Fitting an antibody to the helices and loops of ThiS

The site on ThiS, a bacterial sulfur carrier protein, posed a problem of mixed chemistry. Acidic and basic side chains lay among small nonpolar residues and exposed backbone, spread over helices and loops. A binder had to cover the nonpolar surface without stranding the polar groups that it shielded from water.

The target sequence was: MNIVVNGCERDVPEDVTVADLIKLVGHAPDGRGIAAARNGEVVNRHRWGATAVEEGDRVEILGAVQGG

The starting binder was an antibody Fv: VH: EVKLQESGGGLVQPGGSLKLSCATSGFTFSSSRMYWVRQTPEKRLEWVAYITAFEGATYYPDTVKGRFTISRDNAKNTLYLQMSRLKSEDTAMYYCARLNSSNAADYWGQGTTVTVSS VL: DIVLTQSPSSLSASLGDTITITCHASQNSEKERSWYQQKPGNIPKLLIYKLSNLYTGVPSRFSGSGSGTGFTLTISSLQPEDIATYYCQQTYALPFTFGGGTKLEIK

The two are predicted to dock like this:
């Protein structure tokens, strides 16, 4: 499916979650200092793994980036 | 046909370790989100581990965090649960389950029993 | 954590009755609410997902509804095969949580 992550189009597998996108962007494994929003709505940390993205979603992920 | 089969349960002393396996077939395992859920002797259901698709993010409730580790081997279509520092309250039937796109567990294994007793 | 308080804990009813099982969430969990059936000696089975959607093969006498923090499972025209324990679940936020179960008996 096609989505927008931090303003850039990406083609990602079906059933991907916000947690998967945070991992893909290379942020800290424990998620400290990370904020996420889906279609303009904040996705709290407790919902990252529970929030599947859908075709055409806009996801913003902000925070410190871990190397690797 | 979707199939899930747990194994690796048994009797263990407090402080011991076990590794559970869940062999899967009949669906694309690598793209599936997976759970471990346990059922206590009192018949309460408790989620104990969750892994997202592919190389997956992992999540645990506080009751098992730091003691249990969920993992997946996508080449072998197998889900694992490494359990360490086991306590009597970990005694339960352990199920693996597949989540559908709506976060519901639509397929469950038959379960494997873990008994933690001195 | 979203705590699910399921009531009643047990229920005895007659064949053909309509019964309702209630689940109260400590926080709004939107539509990420499901119901499972576990018949004696069997594994849990999905009945209802996303608040009100019947899972494949579930009879239409089962229905789910709710709003805000409350949601319900309704079983109409109660049948002998409905003897089971029923569990609610939320999957809106981690940790995912289950209700305590409702044991249904037919008298």
């Amino acid at each position: 499916m096609n989505i927008v992550v931090n303003g850039c189009e990406r083609d990602v597998p079906e059933d991907v979650t916000v947690a998967d996108l945070i991992k893909l962007v290379g942020h800290a494994p424990d998620g400290r200092g990370i904020a996420a929003a889906r279609n303009g709505e904040v996705v709290n940390r407790h919902r990252w793994g529970a929030t599947a993205v859908e075709e055409g979603d806009r996801v913003e992920i902000l925070g410190a980036v871990q190397g690797g | 046909e979707v199939k899930l089969q747990e194994s690796g349960g048994g009797l263990v002393q407090p402080g011991g370790s076990l590794k559970l396996s869940c062999a899967t077939s009949g669906f694309t395992f690598s793209s599936s989100r997976m759970y471990w859920v346990r059922q206590t002797p009192e018949k309460r259901l408790e989620w104990v581990a969750y892994i997202t698709a592919f190389e997956g993010a992992t999540y645990y409730p506080d009751t098992v965090k730091g003691r249990f580790t969920i993992s997946r081997d996508n080449a072998k279509n197998t889900l694992y649960l490494q359990m360490s520092r086991l306590k009597s309250e970990d005694t339960a039937m352990y199920y693996c389950a597949r989540l559908n796109s709506s976060n519901a567990a639509d397929y469950w294994g038959q379960g494997t029993t873990v008994t933690v007793s001195s | 954590d979203i705590v699910l308080t399921q009531s009643p804990s047990s229920l005895s009813a007659s064949l053909g009755d309509t019964i309702t099982i209630t689940c109260h969430a400590s926080q709004n969990s939107e539509k990420e609410r499901s119901w499972y059936q576990q018949k004696p000696g069997n594994i849990p089975k999905l009945l209802i997902y996303k608040l009100s959607n019947l899972y494949t093969g579930v009879p239409s006498r089962f229905s789910g509804s709710g709003s805000g923090t409350g949601f319900t499972l309704t079983i109409s025209s109660l049948q002998p095969e409905d003897i089971a324990t029923y569990y609610c679940q939320q999957t809106y936020a981690l940790p995912f949580t289950f209700g305590g179960g409702t044991k249904l008996e037919i008298k």

Every complex here was modeled, and every binding outcome was a prediction rather than a measurement. Residues were numbered sequentially along each chain, not by an antibody convention. Each design was compared with its parent, the best design up to that point.

At the start, heavy-chain R33 formed a salt bridge with target D15, T52 hydrogen-bonded to target D20, and F54 rested on target P13. Heavy-chain Y50 and Y59 met target G49, and N103 bonded to the backbone of target A50. Light-chain Y92, A93, L94 and F96 lay along target H46, R47, G49 and A50.

The first design combined heavy-chain R33D and Y59N and was predicted to bind far more weakly. R33 had paired with target D15 and Y59 had covered target G49, but the variant could not be placed reliably. An aspartate facing D15 would probably be repelled, and asparagine offered less surface than tyrosine. The separate cost of each substitution was unknown, and both were dropped.

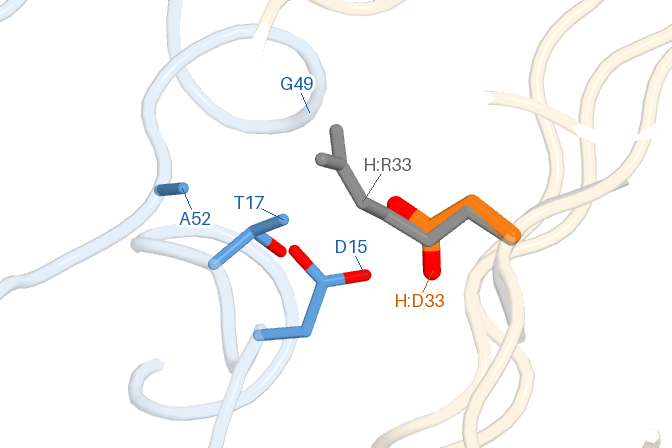
Heavy-chain R33D laid onto the parent's pose near target D15, T17, G49 and A52, with the old side chain gray, the new one orange and target residues blue. Dashes in these pictures mark polar contacts in a single prediction; the description keeps to bonds found in a majority of the models.

Heavy-chain T52F was predicted to destabilize the complex greatly. Threonine had hydrogen-bonded to target D20, whereas the phenylalanine variant found no dependable pose. The ring had no hydroxyl to offer the carboxylate and may also have been too bulky.

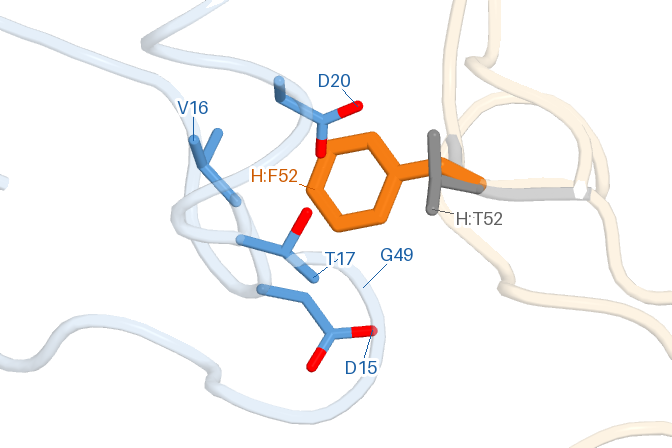
Heavy-chain T52F laid onto the parent's pose near target D15, V16, T17, D20 and G49.

With heavy-chain T52R, the antibody was less likely to bind, by the model. Arginine could in principle have replaced the hydrogen bond to target D20 with a salt bridge, but its pose was uncertain. Complementary charge apparently did not make up for a much longer side chain, and T52 stayed.

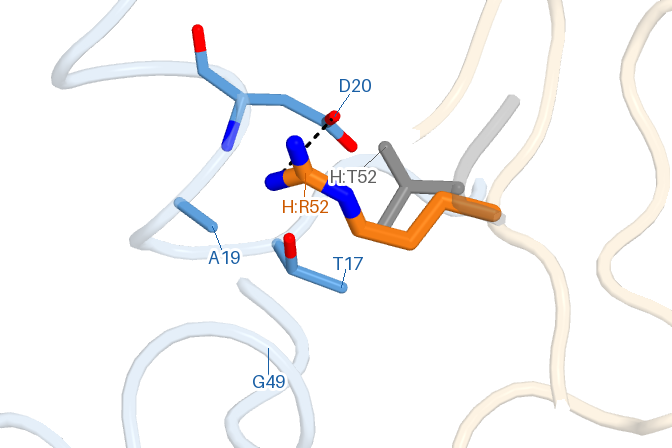
Heavy-chain T52R with target T17, A19, D20 and G49.

Heavy-chain Y50R was expected to reduce affinity sharply. Tyrosine had both lain against target G49 and hydrogen-bonded to its backbone, while arginine gave no trustworthy pose. Glycine leaves the backbone accessible, and a rigid ring with a hydroxyl probably suited that surface better than a flexible cation.

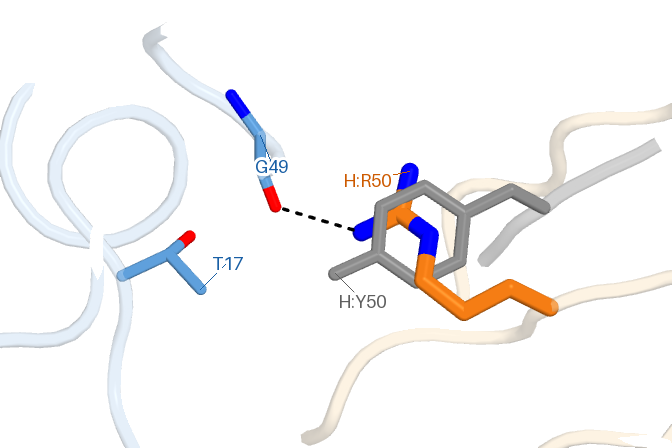
Heavy-chain Y50R with target T17 and G49.

Heavy-chain S32Y, in CDR-H1, was predicted to bind much more tightly. Neither serine nor tyrosine touched the target consistently. The new contacts appeared in CDR-H2, where heavy-chain F54 and E55 settled against target D20 and E55 made a hydrogen bond to it involving backbone. The tyrosine may have acted indirectly, by shaping the neighboring loop. This design became the parent.

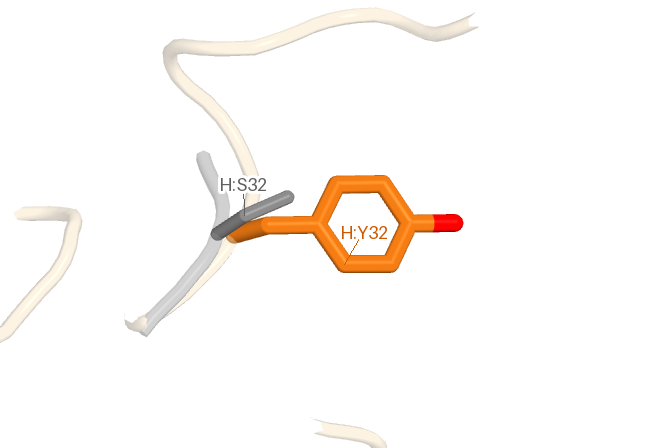
Heavy-chain S32Y, with no target residue near enough to be drawn.

Light-chain Y92N was predicted to bind far worse. Tyrosine had lain against target R47, with a backbone hydrogen bond between the two residues, but asparagine only grazed target R47 and A50. An aromatic ring offers arginine a broad face, and losing it probably loosened the backbone contact too. Y92 was retained.

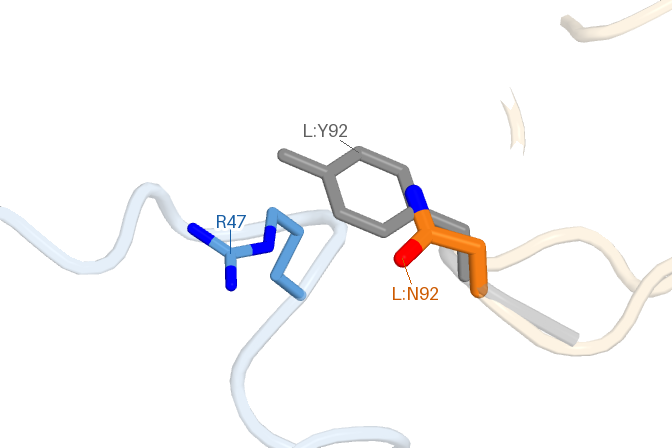
Light-chain Y92N with target R47.

Heavy-chain T52K was expected to reduce affinity greatly. In place of threonine's hydrogen bond to target D20, the model returned no reliable arrangement. Phenylalanine, arginine and lysine were all larger than threonine and all lacked its hydroxyl, which suggested that this position needed a short hydrogen-bonding group.

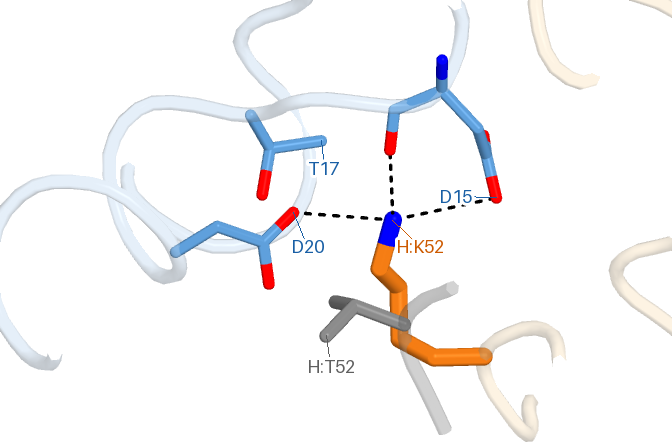
Heavy-chain T52K with target D15, T17 and D20.

Heavy-chain E55M together with light-chain L94I was predicted to stabilize the complex. Like the parent's glutamate, M55 lay against target D20, K23 and L24 and made hydrogen bonds involving backbone with D20 and K23. I94 likewise kept leucine's backbone bond to target H46 and its contact with G49. The unchanged contacts did not explain the gain. Methionine may have suited L24 and the hydrocarbon stem of K23 while removing a negative charge beside D20, but neither substitution was tested alone. Both were carried forward.

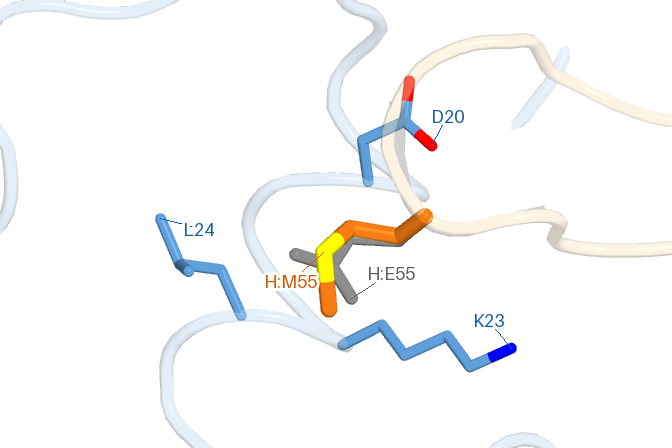
Heavy-chain E55M with target D20, K23 and L24.

Light-chain E32D left predicted binding about the same. Glutamate had made no lasting target contact, and the shorter aspartate only brushed target R47. Opposite charges in such passing contact seemed to add little, so the parent stood.

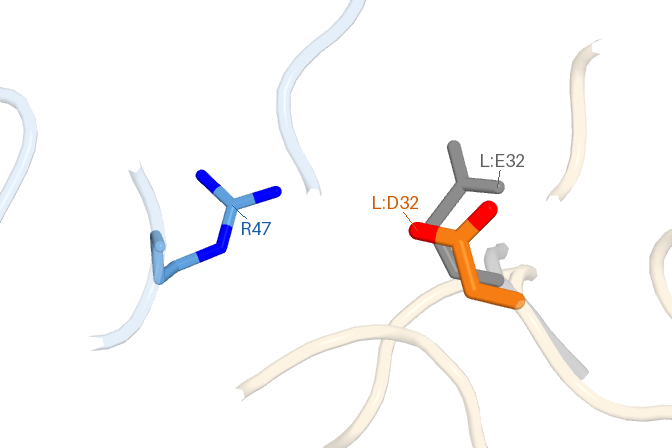
Light-chain E32D with target R47.

Light-chain T91V was expected to have little effect on affinity. Threonine and valine, which are similar in shape, each just reached target A50. The hydroxyl appeared unimportant at this margin of the interface, and the substitution was not kept.

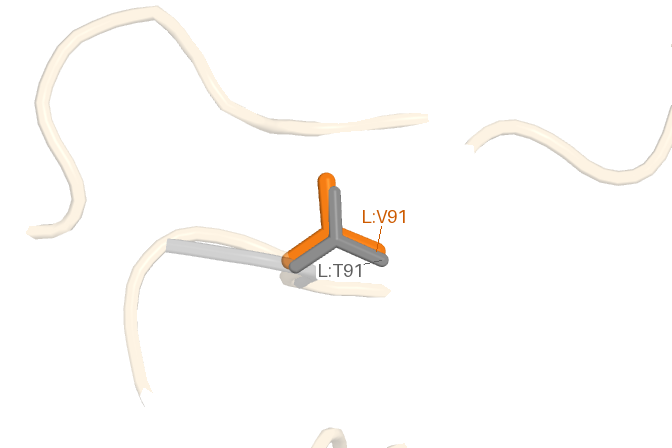
Light-chain T91V, with no target residue close enough to show.

Heavy-chain N103R was predicted to bind more weakly. In the parent, asparagine only skimmed target G49 and A50, whereas arginine pressed against A50 and hydrogen-bonded to its backbone. Heavy-chain A57 also gained contact with target A19. However, heavy-chain R33 lost its contact with target T17, and light-chain I94 no longer rested on target G49. The long side chain may have shifted the antibody, gaining locally at a greater cost elsewhere. It was set aside.

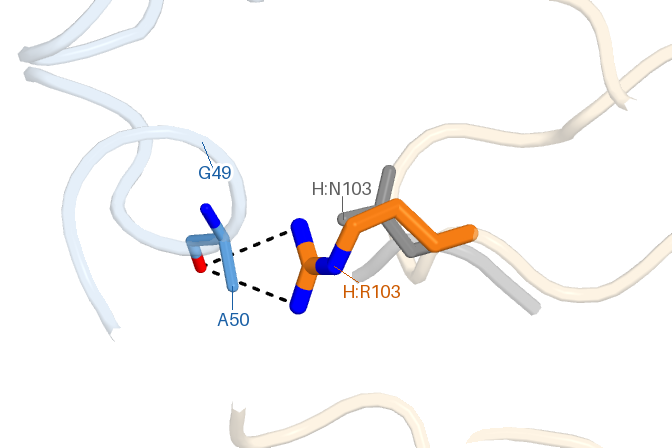
Heavy-chain N103R with target G49 and A50.

Heavy-chain A57V was expected to enhance affinity. Alanine had scarcely reached target A19, D20 and K23, while valine sat against A19 and K23. Its extra methyl groups probably filled a small gap beside the helix, meeting the alanine and the nonpolar part of the lysine. This design became the parent.

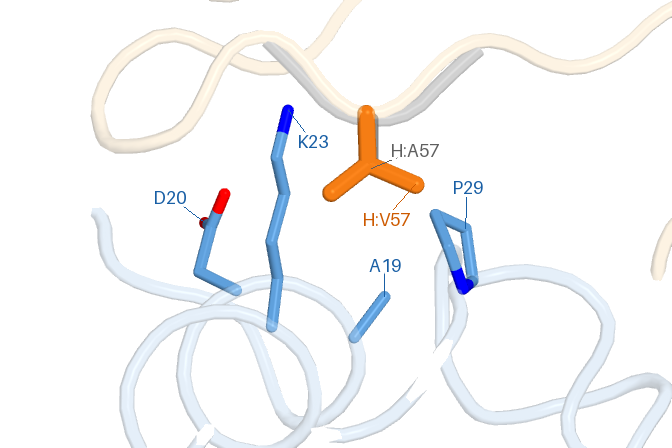
Heavy-chain A57V with target A19, D20, K23 and P29.

Light-chain E32D, tried again in this parent, left the complex about as stable in the model. As before, glutamate had no persistent contact and aspartate came only marginally within reach of target R47. E32 remained.

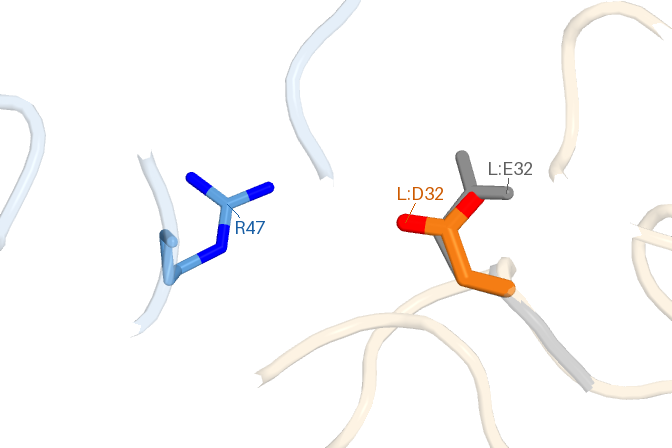
Light-chain E32D in the V57 background, with target R47.

Light-chain E30D was predicted to bind about as well as the parent. Neither acid engaged the target steadily, so shortening the side chain presumably altered little at the interface. It was not adopted.

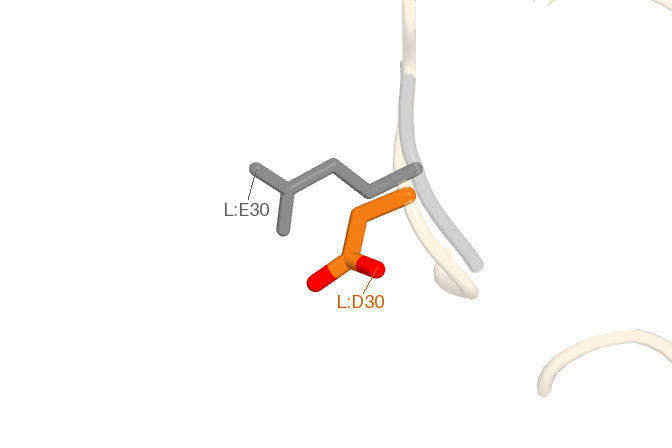
Light-chain E30D, with no target residue within drawing range.

Heavy-chain N103G with light-chain N53T was about as likely to bind as the parent, by the model. Glycine gave up asparagine's faint contact with target G49 and A50, and light-chain position 53 made no steady contact with either side chain. Unless the two effects canceled, neither asparagine contributed much. The parent was unchanged.

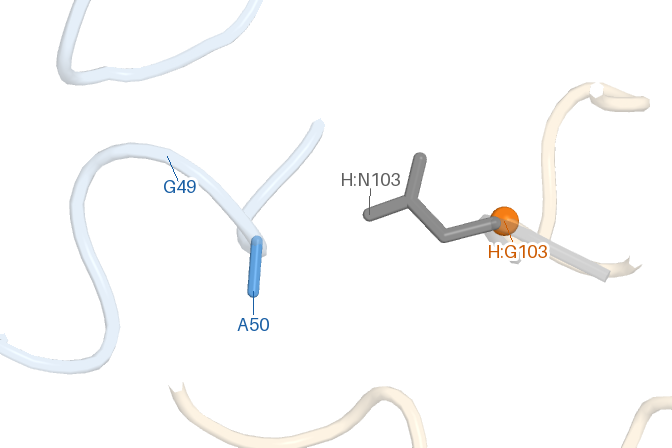
Heavy-chain N103G with target G49 and A50.

The best design overall carried heavy-chain S32Y, E55M and A57V with light-chain L94I. It was predicted to bind far more tightly than the starting antibody, and its interface was modeled with confidence.

Its sequence was: VH: EVKLQESGGGLVQPGGSLKLSCATSGFTFSSYRMYWVRQTPEKRLEWVAYITAFMGVTYYPDTVKGRFTISRDNAKNTLYLQMSRLKSEDTAMYYCARLNSSNAADYWGQGTTVTVSS VL: DIVLTQSPSSLSASLGDTITITCHASQNSEKERSWYQQKPGNIPKLLIYKLSNLYTGVPSRFSGSGSGTGFTLTISSLQPEDIATYYCQQTYAIPFTFGGGTKLEIK

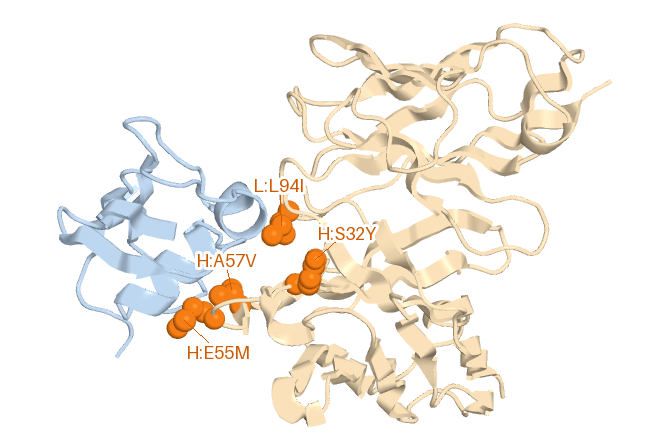
The whole final complex, with the target pale blue, the binder pale orange and side chains that differ from the start as orange spheres.

The predictions favored a binder that held two neighboring patches of ThiS. On the first, heavy-chain R33 supplied a positive charge for target D15, and T52 a short hydroxyl for target D20. Around them, nonpolar heavy-chain residues covered the surface: F54 on target P13, V16, D20 and L24, M55 on D20, K23 and L24, and V57 on A19 and K23. Tyrosine was favored at heavy-chain position 32, apparently as indirect support.

On the second patch, the predictions favored tyrosine at heavy-chain position 50 for target G49 and at light-chain position 92 for target R47, each combining packing with hydrogen bonding. Heavy-chain Y59 and light-chain I94 added cover over target G49, I94 also bonded to the backbone of target H46, and light-chain F96 covered target A50. The model disfavored large side chains at heavy-chain 52, arginine at heavy-chain 50 or 103, asparagine at light-chain 92, and the heavy-chain R33D and Y59N pair. Conservative substitutions at the light-chain fringe made little predicted difference.